Biochemist: The target is bacterial thioredoxin.

Its sequence is: MSAININKNNFQNEVLNSDKPVLLDFWASWCAPCRMVVSIVEEIASERRDIKVGKINVDEEPELANKFSIMSIPTLVVMKNGKIVQQVSGARPKNAILEMI

The starting minibinder is: MPQGLSLEELKEIVRKVLRKVLKKFGVKVEEKDLERHARAIAKDVKENGTIEQVFNFMLFLKKQRVKNIEEVGDEILEELEKELAKQ

Computed backbone of the complex, before any changes:
Amino acid sequence: MSAININKNNFQNEVLNSDKPVLLDFWASWCAPCRMVVSIVEEIASERRDIKVGKINVDEEPELANKFSIMSIPTLVVMKNGKIVQQVSGARPKNAILEMI
Amino acid sequence: MPQGLSLEELKEIVRKVLRKVLKKFGVKVEEKDLERHARAIAKDVKENGTIEQVFNFMLFLKKQRVKNIEEVGDEILEELEKELAKQ
Repeated sequence: MSAININKNNFQNEVLNSDKPVLLDFWASWCAPCRMVVSIVEEIASERRDIKVGKINVDEEPELANKFSIMSIPTLVVMKNGKIVQQVSGARPKNAILEMI
Repeated sequence: MPQGLSLEELKEIVRKVLRKVLKKFGVKVEEKDLERHARAIAKDVKENGTIEQVFNFMLFLKKQRVKNIEEVGDEILEELEKELAKQ
């Protein structure tokens, strides 16, 4: 299973209405540390069926980035029952990301 | 880690690089924002030995509608690496 590309059209259904925890990765193509984190969240998506993983490109989705007050990238957000339960900035290893969930 | 410089000394080095690159590309940034980002980048260097906070400055520039962000960012990264290697 791969991470879902999240945009304004599917955010409600894929993120807010998810019956699983959702791990969100805010990224941009010009951000080198973001590419490392994208690889890690894709691994998590392939290994964990009990969570949903989404990626949000801040260049393509400025309104979603503003909704989460994204001021740095990469930023990882954990959502449960439509609510933010953790939000952290900076690249980090896979184990640190898994501990957020 | 080259930690012989104070945070303020590193910040001034970073600030000068940022200003030089922004001038080359004709990008205007309020001095207060330049100071804030230079300090964040300098702190990253001092505490973590990295310049990854540059990408947060690039995000800020993108929000200011700078269009050639990849070129500006590449130049910042290159010039910072050169300048910090001299220290």

Structural biologist: Every structure and every effect on binding here is a computer prediction, not a measurement.

Biochemist: The first round swaps N56->S in the binder's third helix. What happens?

Structural biologist: N56 rests against the target's S72 and hydrogen-bonds to the backbone of its I73. The swap is predicted to be tolerated, so the starting design remains the parent, the best design so far and the basis for the next swap. Serine still touches S72 but lacks the backbone bond, suggesting that bond adds little in this setting.

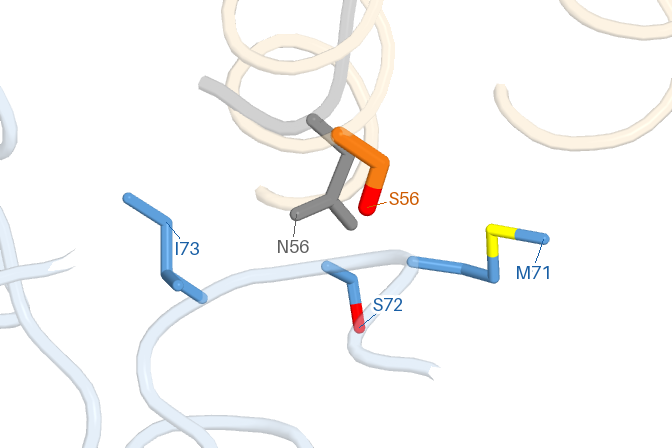
Binder swap N56->S, with the old side chain gray, the new one orange, and target M71, S72 and I73 blue. In every panel, a dashed line is a polar contact in that particular model; only those that persist from model to model count as bonds in the text.

Biochemist: What about I69->F, in the binder's fourth helix?

Structural biologist: I69 lies against the target's W30. This is a predicted gain, and F69 joins the parent. Phenylalanine meets the same tryptophan, and its broad aromatic ring probably fits the flat indole better than a branched aliphatic chain does.

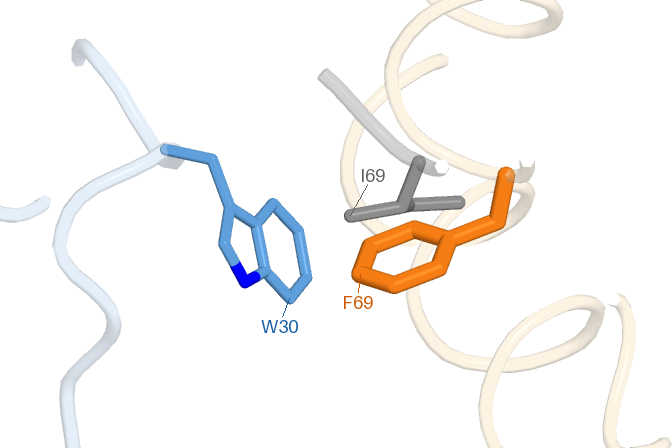
Binder swap I69->F beside target W30.

Biochemist: And M58->I, back in the third helix?

Structural biologist: M58 also touches target W30. The variant ranks lower, so methionine stays. Isoleucine keeps the contact, but being shorter and stiffer, it may mould itself less well to the ring.

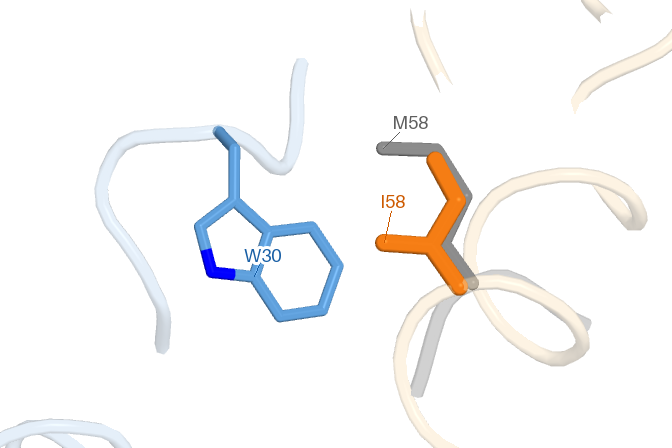
Binder swap M58->I beside target W30.

Biochemist: Next door, how does L59->G fare?

Structural biologist: L59 nestles among the target's loop residues W30, M71, S72 and I73. The swap is a large predicted loss, and leucine stays. No reliable bound arrangement emerges. Glycine likely leaves a hole in the interface and may loosen the helix too.

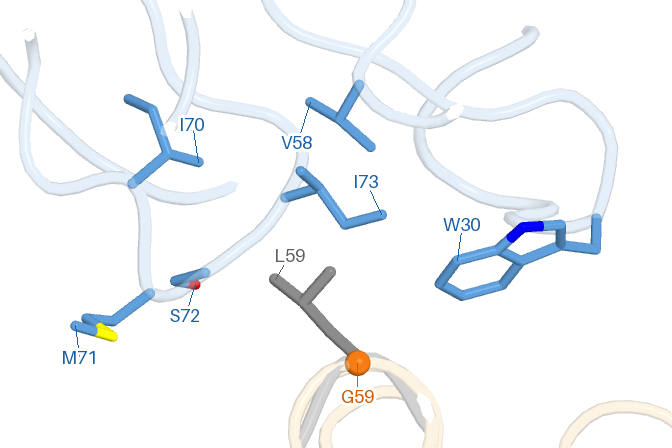
Binder swap L59->G, laid onto the parent's pose, with target W30, M71, S72 and I73.

Biochemist: What does L59->I do at that spot?

Structural biologist: Leucine bridges target W30 and the M71 to I73 stretch. Its isomer is predicted to be severely damaging and is dropped. The binder's placement becomes uncertain, so hydrophobicity alone seems insufficient. Branching right beside the backbone may put bulk where it cannot fit.

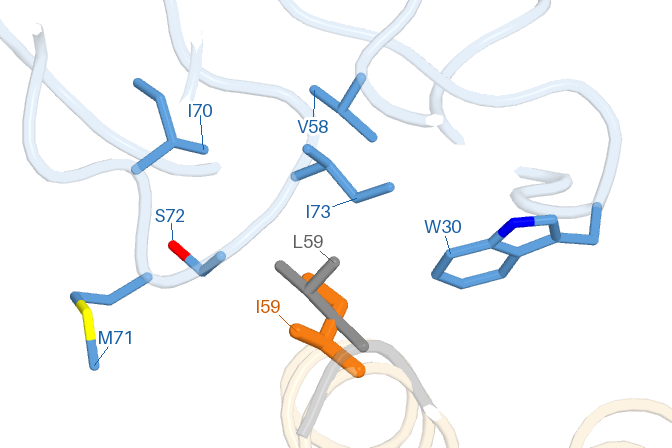
Binder swap L59->I among target W30, M71, S72 and I73.

Biochemist: How about E70->D, in the fourth helix?

Structural biologist: The binder's E70 leans on target W30. This variant ranks lower, and the parent keeps glutamate. Aspartate makes no lasting contact with the target. Since the charge is unchanged, the missing methylene probably costs it the reach to the ring.

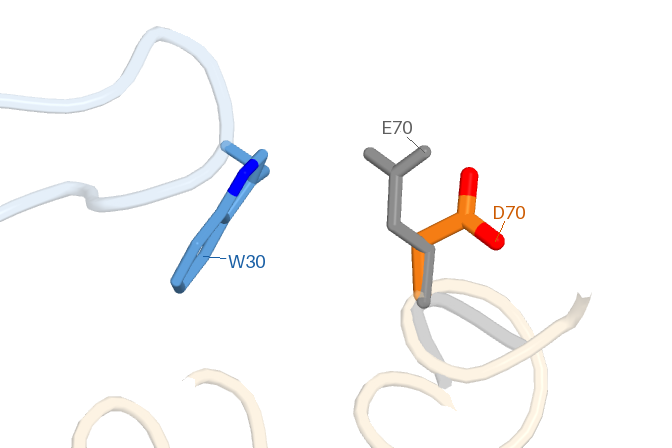
Binder swap E70->D with target W30.

Biochemist: What comes of L59->Y?

Structural biologist: Leucine's partners are still target W30 and M71 to I73. Tyrosine is predicted to be tolerated, leaving the parent unchanged. It touches target W30, M71 and S72, and trades I73 for V58 and I70, while binder N56 loses a hydrogen bond it makes to S72 in this parent. Like leucine, tyrosine offers a large nonpolar surface without branching beside the backbone, which may be what this site needs.

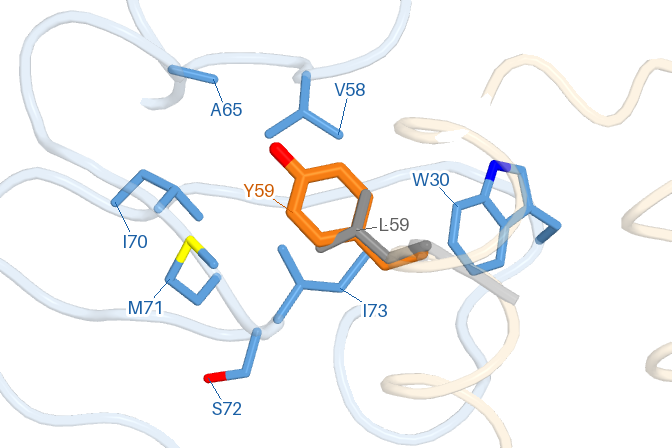
Binder swap L59->Y among target W30, V58, I70, M71, S72 and I73.

Biochemist: And F55->D, a turn earlier in the third helix?

Structural biologist: In the parent, F55 covers target W30, C31, A32 and P33. The variant ranks far lower and is set aside. It has no convincing docked position, plausibly because a small, charged group is a poor cover for this largely nonpolar patch.

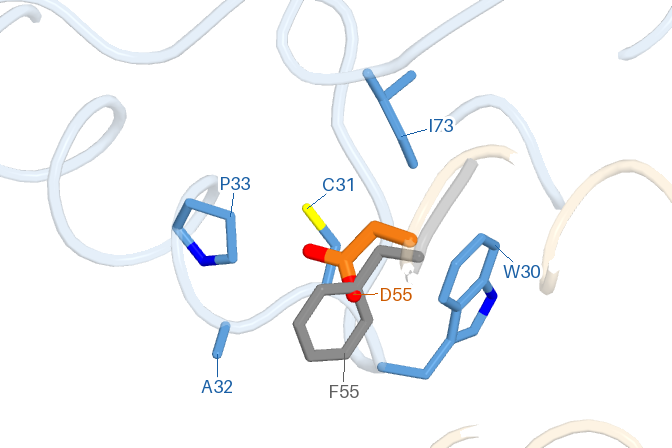
Binder swap F55->D with target W30, C31, A32 and P33.

Biochemist: What about E52->D, on the same helix?

Structural biologist: E52 sits against target P33. The swap is predicted to be advantageous, and D52 is carried forward. Aspartate touches the same proline with the same charge, so the contacts do not explain the gain.

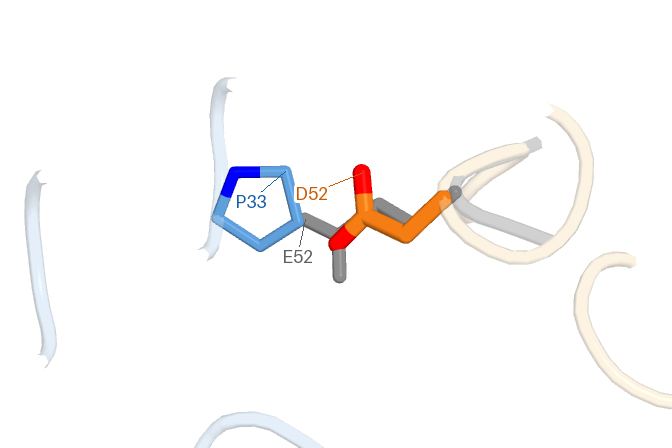
Binder swap E52->D beside target P33.

Biochemist: How does the new parent take L59->N?

Structural biologist: L59 again spans target W30 and M71 to I73. The predicted loss is large, so leucine remains. The complex cannot be modelled with confidence. Asparagine roughly resembles leucine in shape, but burying its polar amide is probably costly.

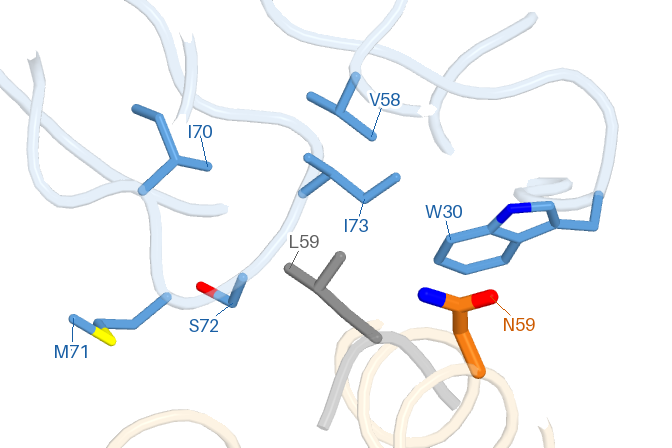
Binder swap L59->N among target W30, M71, S72 and I73.

Biochemist: And F55->S?

Structural biologist: The phenyl ring lies across target W30 through P33. Replacing it is predicted to be very damaging, and F55 stays. Serine touches only target C31, apparently too small to cover the rest.

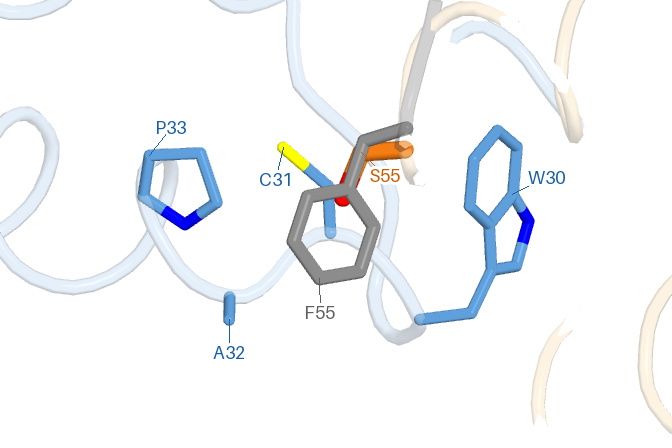
Binder swap F55->S with target W30, C31, A32 and P33.

Biochemist: This round repeats N56->S, now with D52 and F69 in the binder. What is the result?

Structural biologist: Here N56 touches target S72 and hydrogen-bonds to both S72 and the I73 backbone. The variant ranks higher and becomes the parent. Serine keeps all those interactions, and binder Q53 gains a hydrogen bond to S72. Meanwhile, binder L59 loses touch with target M71 and S72, and binder K63 with M71. The smaller residue may let the helix settle differently against this loop. Given the first round, its value seems to depend on the surrounding sequence.

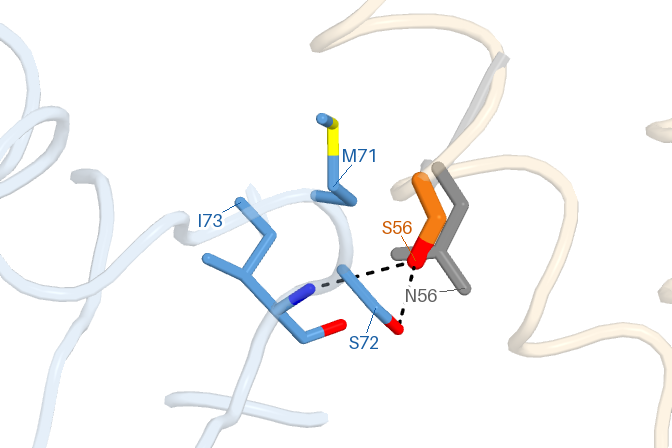
Binder swap N56->S with target M71, S72 and I73.

Biochemist: What does K62->H do, further along the third helix?

Structural biologist: K62 lies against target D59 and forms a salt bridge with it. The swap is a predicted loss, so lysine is kept. Histidine hydrogen-bonds to D59, and binder L59 regains target M71 and S72. A shorter, mostly neutral side chain probably cannot replace the charge pairing.

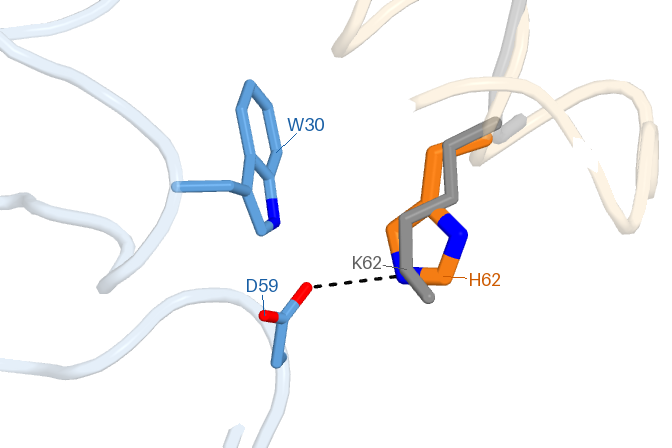
Binder swap K62->H with target W30 and D59.

Biochemist: How about F69->Y?

Structural biologist: F69 rests on target W30. Tyrosine ranks far lower and is not adopted. No dependable pose is found, although only a hydroxyl has been added. That group may crowd its neighbours or end up buried without a partner.

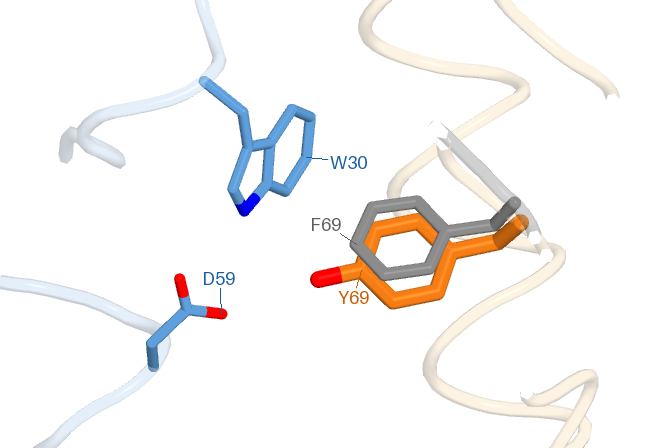
Binder swap F69->Y with target W30 and D59.

Biochemist: What happens with F55->E?

Structural biologist: F55 still covers target W30 through P33. This is a large predicted loss, and the parent stands. The binding geometry is unresolved. Glutamate is longer than aspartate, but presumably brings the same mismatch of charge against a nonpolar surface.

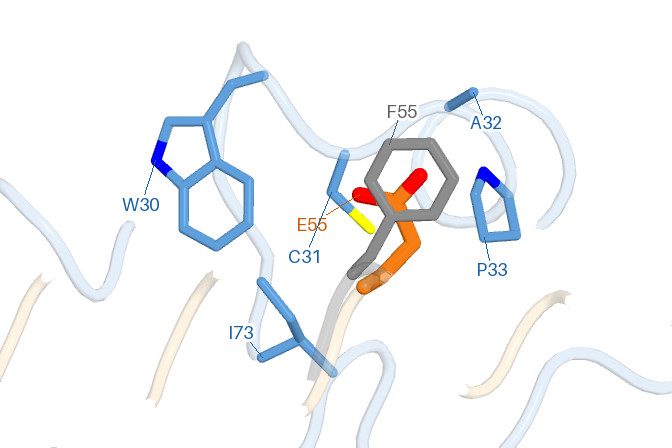
Binder swap F55->E with target W30, C31, A32 and P33.

Biochemist: And K63->Y, in the third helix?

Structural biologist: K63 hydrogen-bonds to the backbone of target I70. The variant ranks about level, so the parent is unchanged. Tyrosine also bonds to that backbone, and binder L59 recovers target M71 and S72. The position seems to accept quite different hydrogen-bond donors.

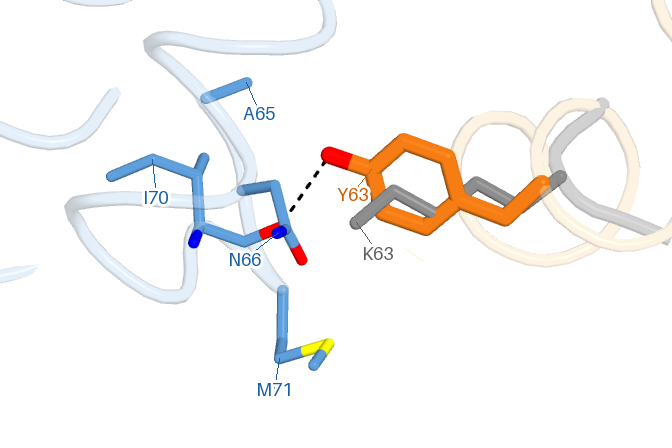
Binder swap K63->Y with target A65, N66, I70 and M71.

Biochemist: How does F55->I fare?

Structural biologist: The ring's partners remain target W30, C31, A32 and P33. Isoleucine is predicted to be highly damaging, and phenylalanine is retained. The variant finds no trustworthy placement. Since a nonpolar replacement fails along with the polar ones, the ring's size and flatness probably matter.

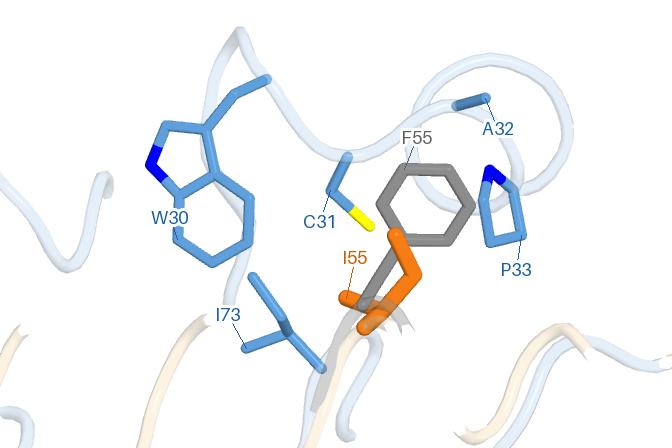
Binder swap F55->I with target W30, C31, A32 and P33.

Biochemist: What about K63->R?

Structural biologist: Lysine's contact is that hydrogen bond to the target's I70 backbone. Arginine is a predicted gain and enters the parent. It makes the same bond, so the contacts alone give no reason, though its longer reach and guanidinium group may offer better geometry.

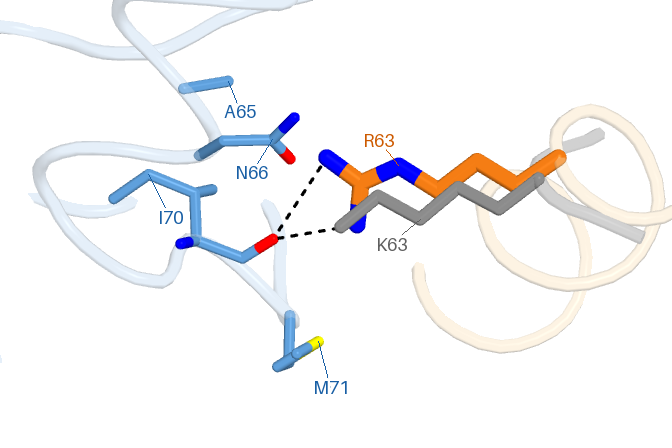
Binder swap K63->R with target A65, N66, I70 and M71.

Biochemist: And R65->G, in a binder loop?

Structural biologist: R65 has no persistent contact with the target. The swap is predicted to be tolerated, and the parent keeps arginine. Glycine makes no stable contact either, which is probably why little changes.

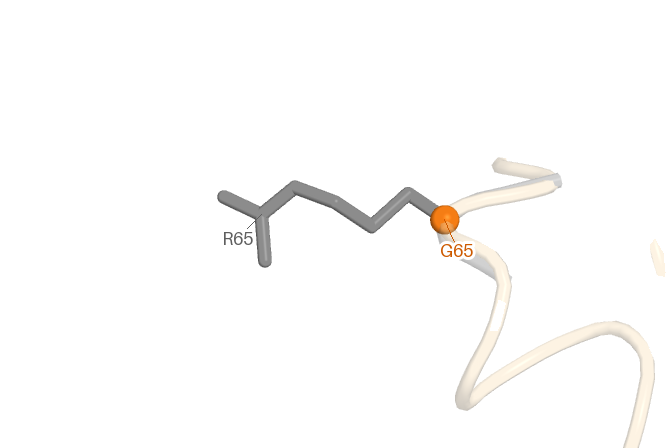
Binder swap R65->G, with no target residue near enough to be drawn.

Biochemist: Which design ranks highest overall?

Structural biologist: The one carrying E52->D + N56->S + K63->R + I69->F. It ranks far higher than the start, and its interface is predicted with confidence.

Its sequence is: MPQGLSLEELKEIVRKVLRKVLKKFGVKVEEKDLERHARAIAKDVKENGTIDQVFSFMLFLKRQRVKNFEEVGDEILEELEKELAKQ

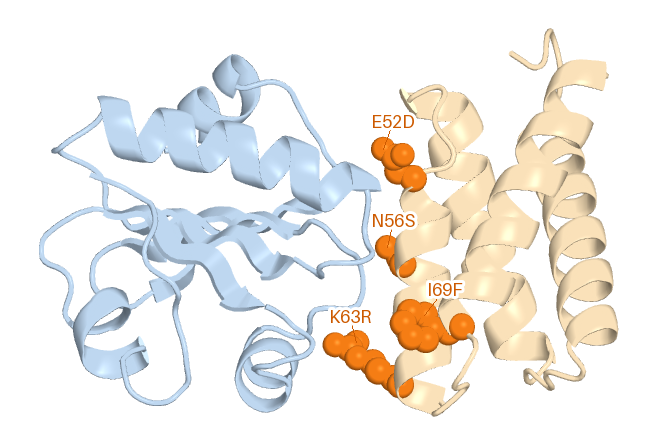
The whole final complex, with the target pale blue, the binder pale orange, and side chains that differ from the start as orange spheres.

Biochemist: So what does this target want from a binder?

Structural biologist: The predictions favor closely fitted nonpolar side chains around the target's W30, supplied by the binder's third and fourth helices. Position 55 needs phenylalanine to cover target W30 through P33. Position 59 suits leucine, which links target W30 and I73, with tyrosine tolerated. A flexible M58, an aromatic F69 and the reach of E70 complete the tryptophan's surroundings.

Around that core, they favor binder D52 against target P33, and S56, at least alongside D52 and F69, bonding to target S72 and the I73 backbone. Binder Q53 also bonds to S72. A positive K62 pairs with target D59, and R63 donates a hydrogen bond to the target's I70 backbone.

On the binder, the predictions argue against small, acidic or beta-branched residues at 55, and against glycine, isoleucine or asparagine at 59. They also strongly disfavor tyrosine at 69 and, less severely, isoleucine at 58, histidine at 62 and aspartate at 70.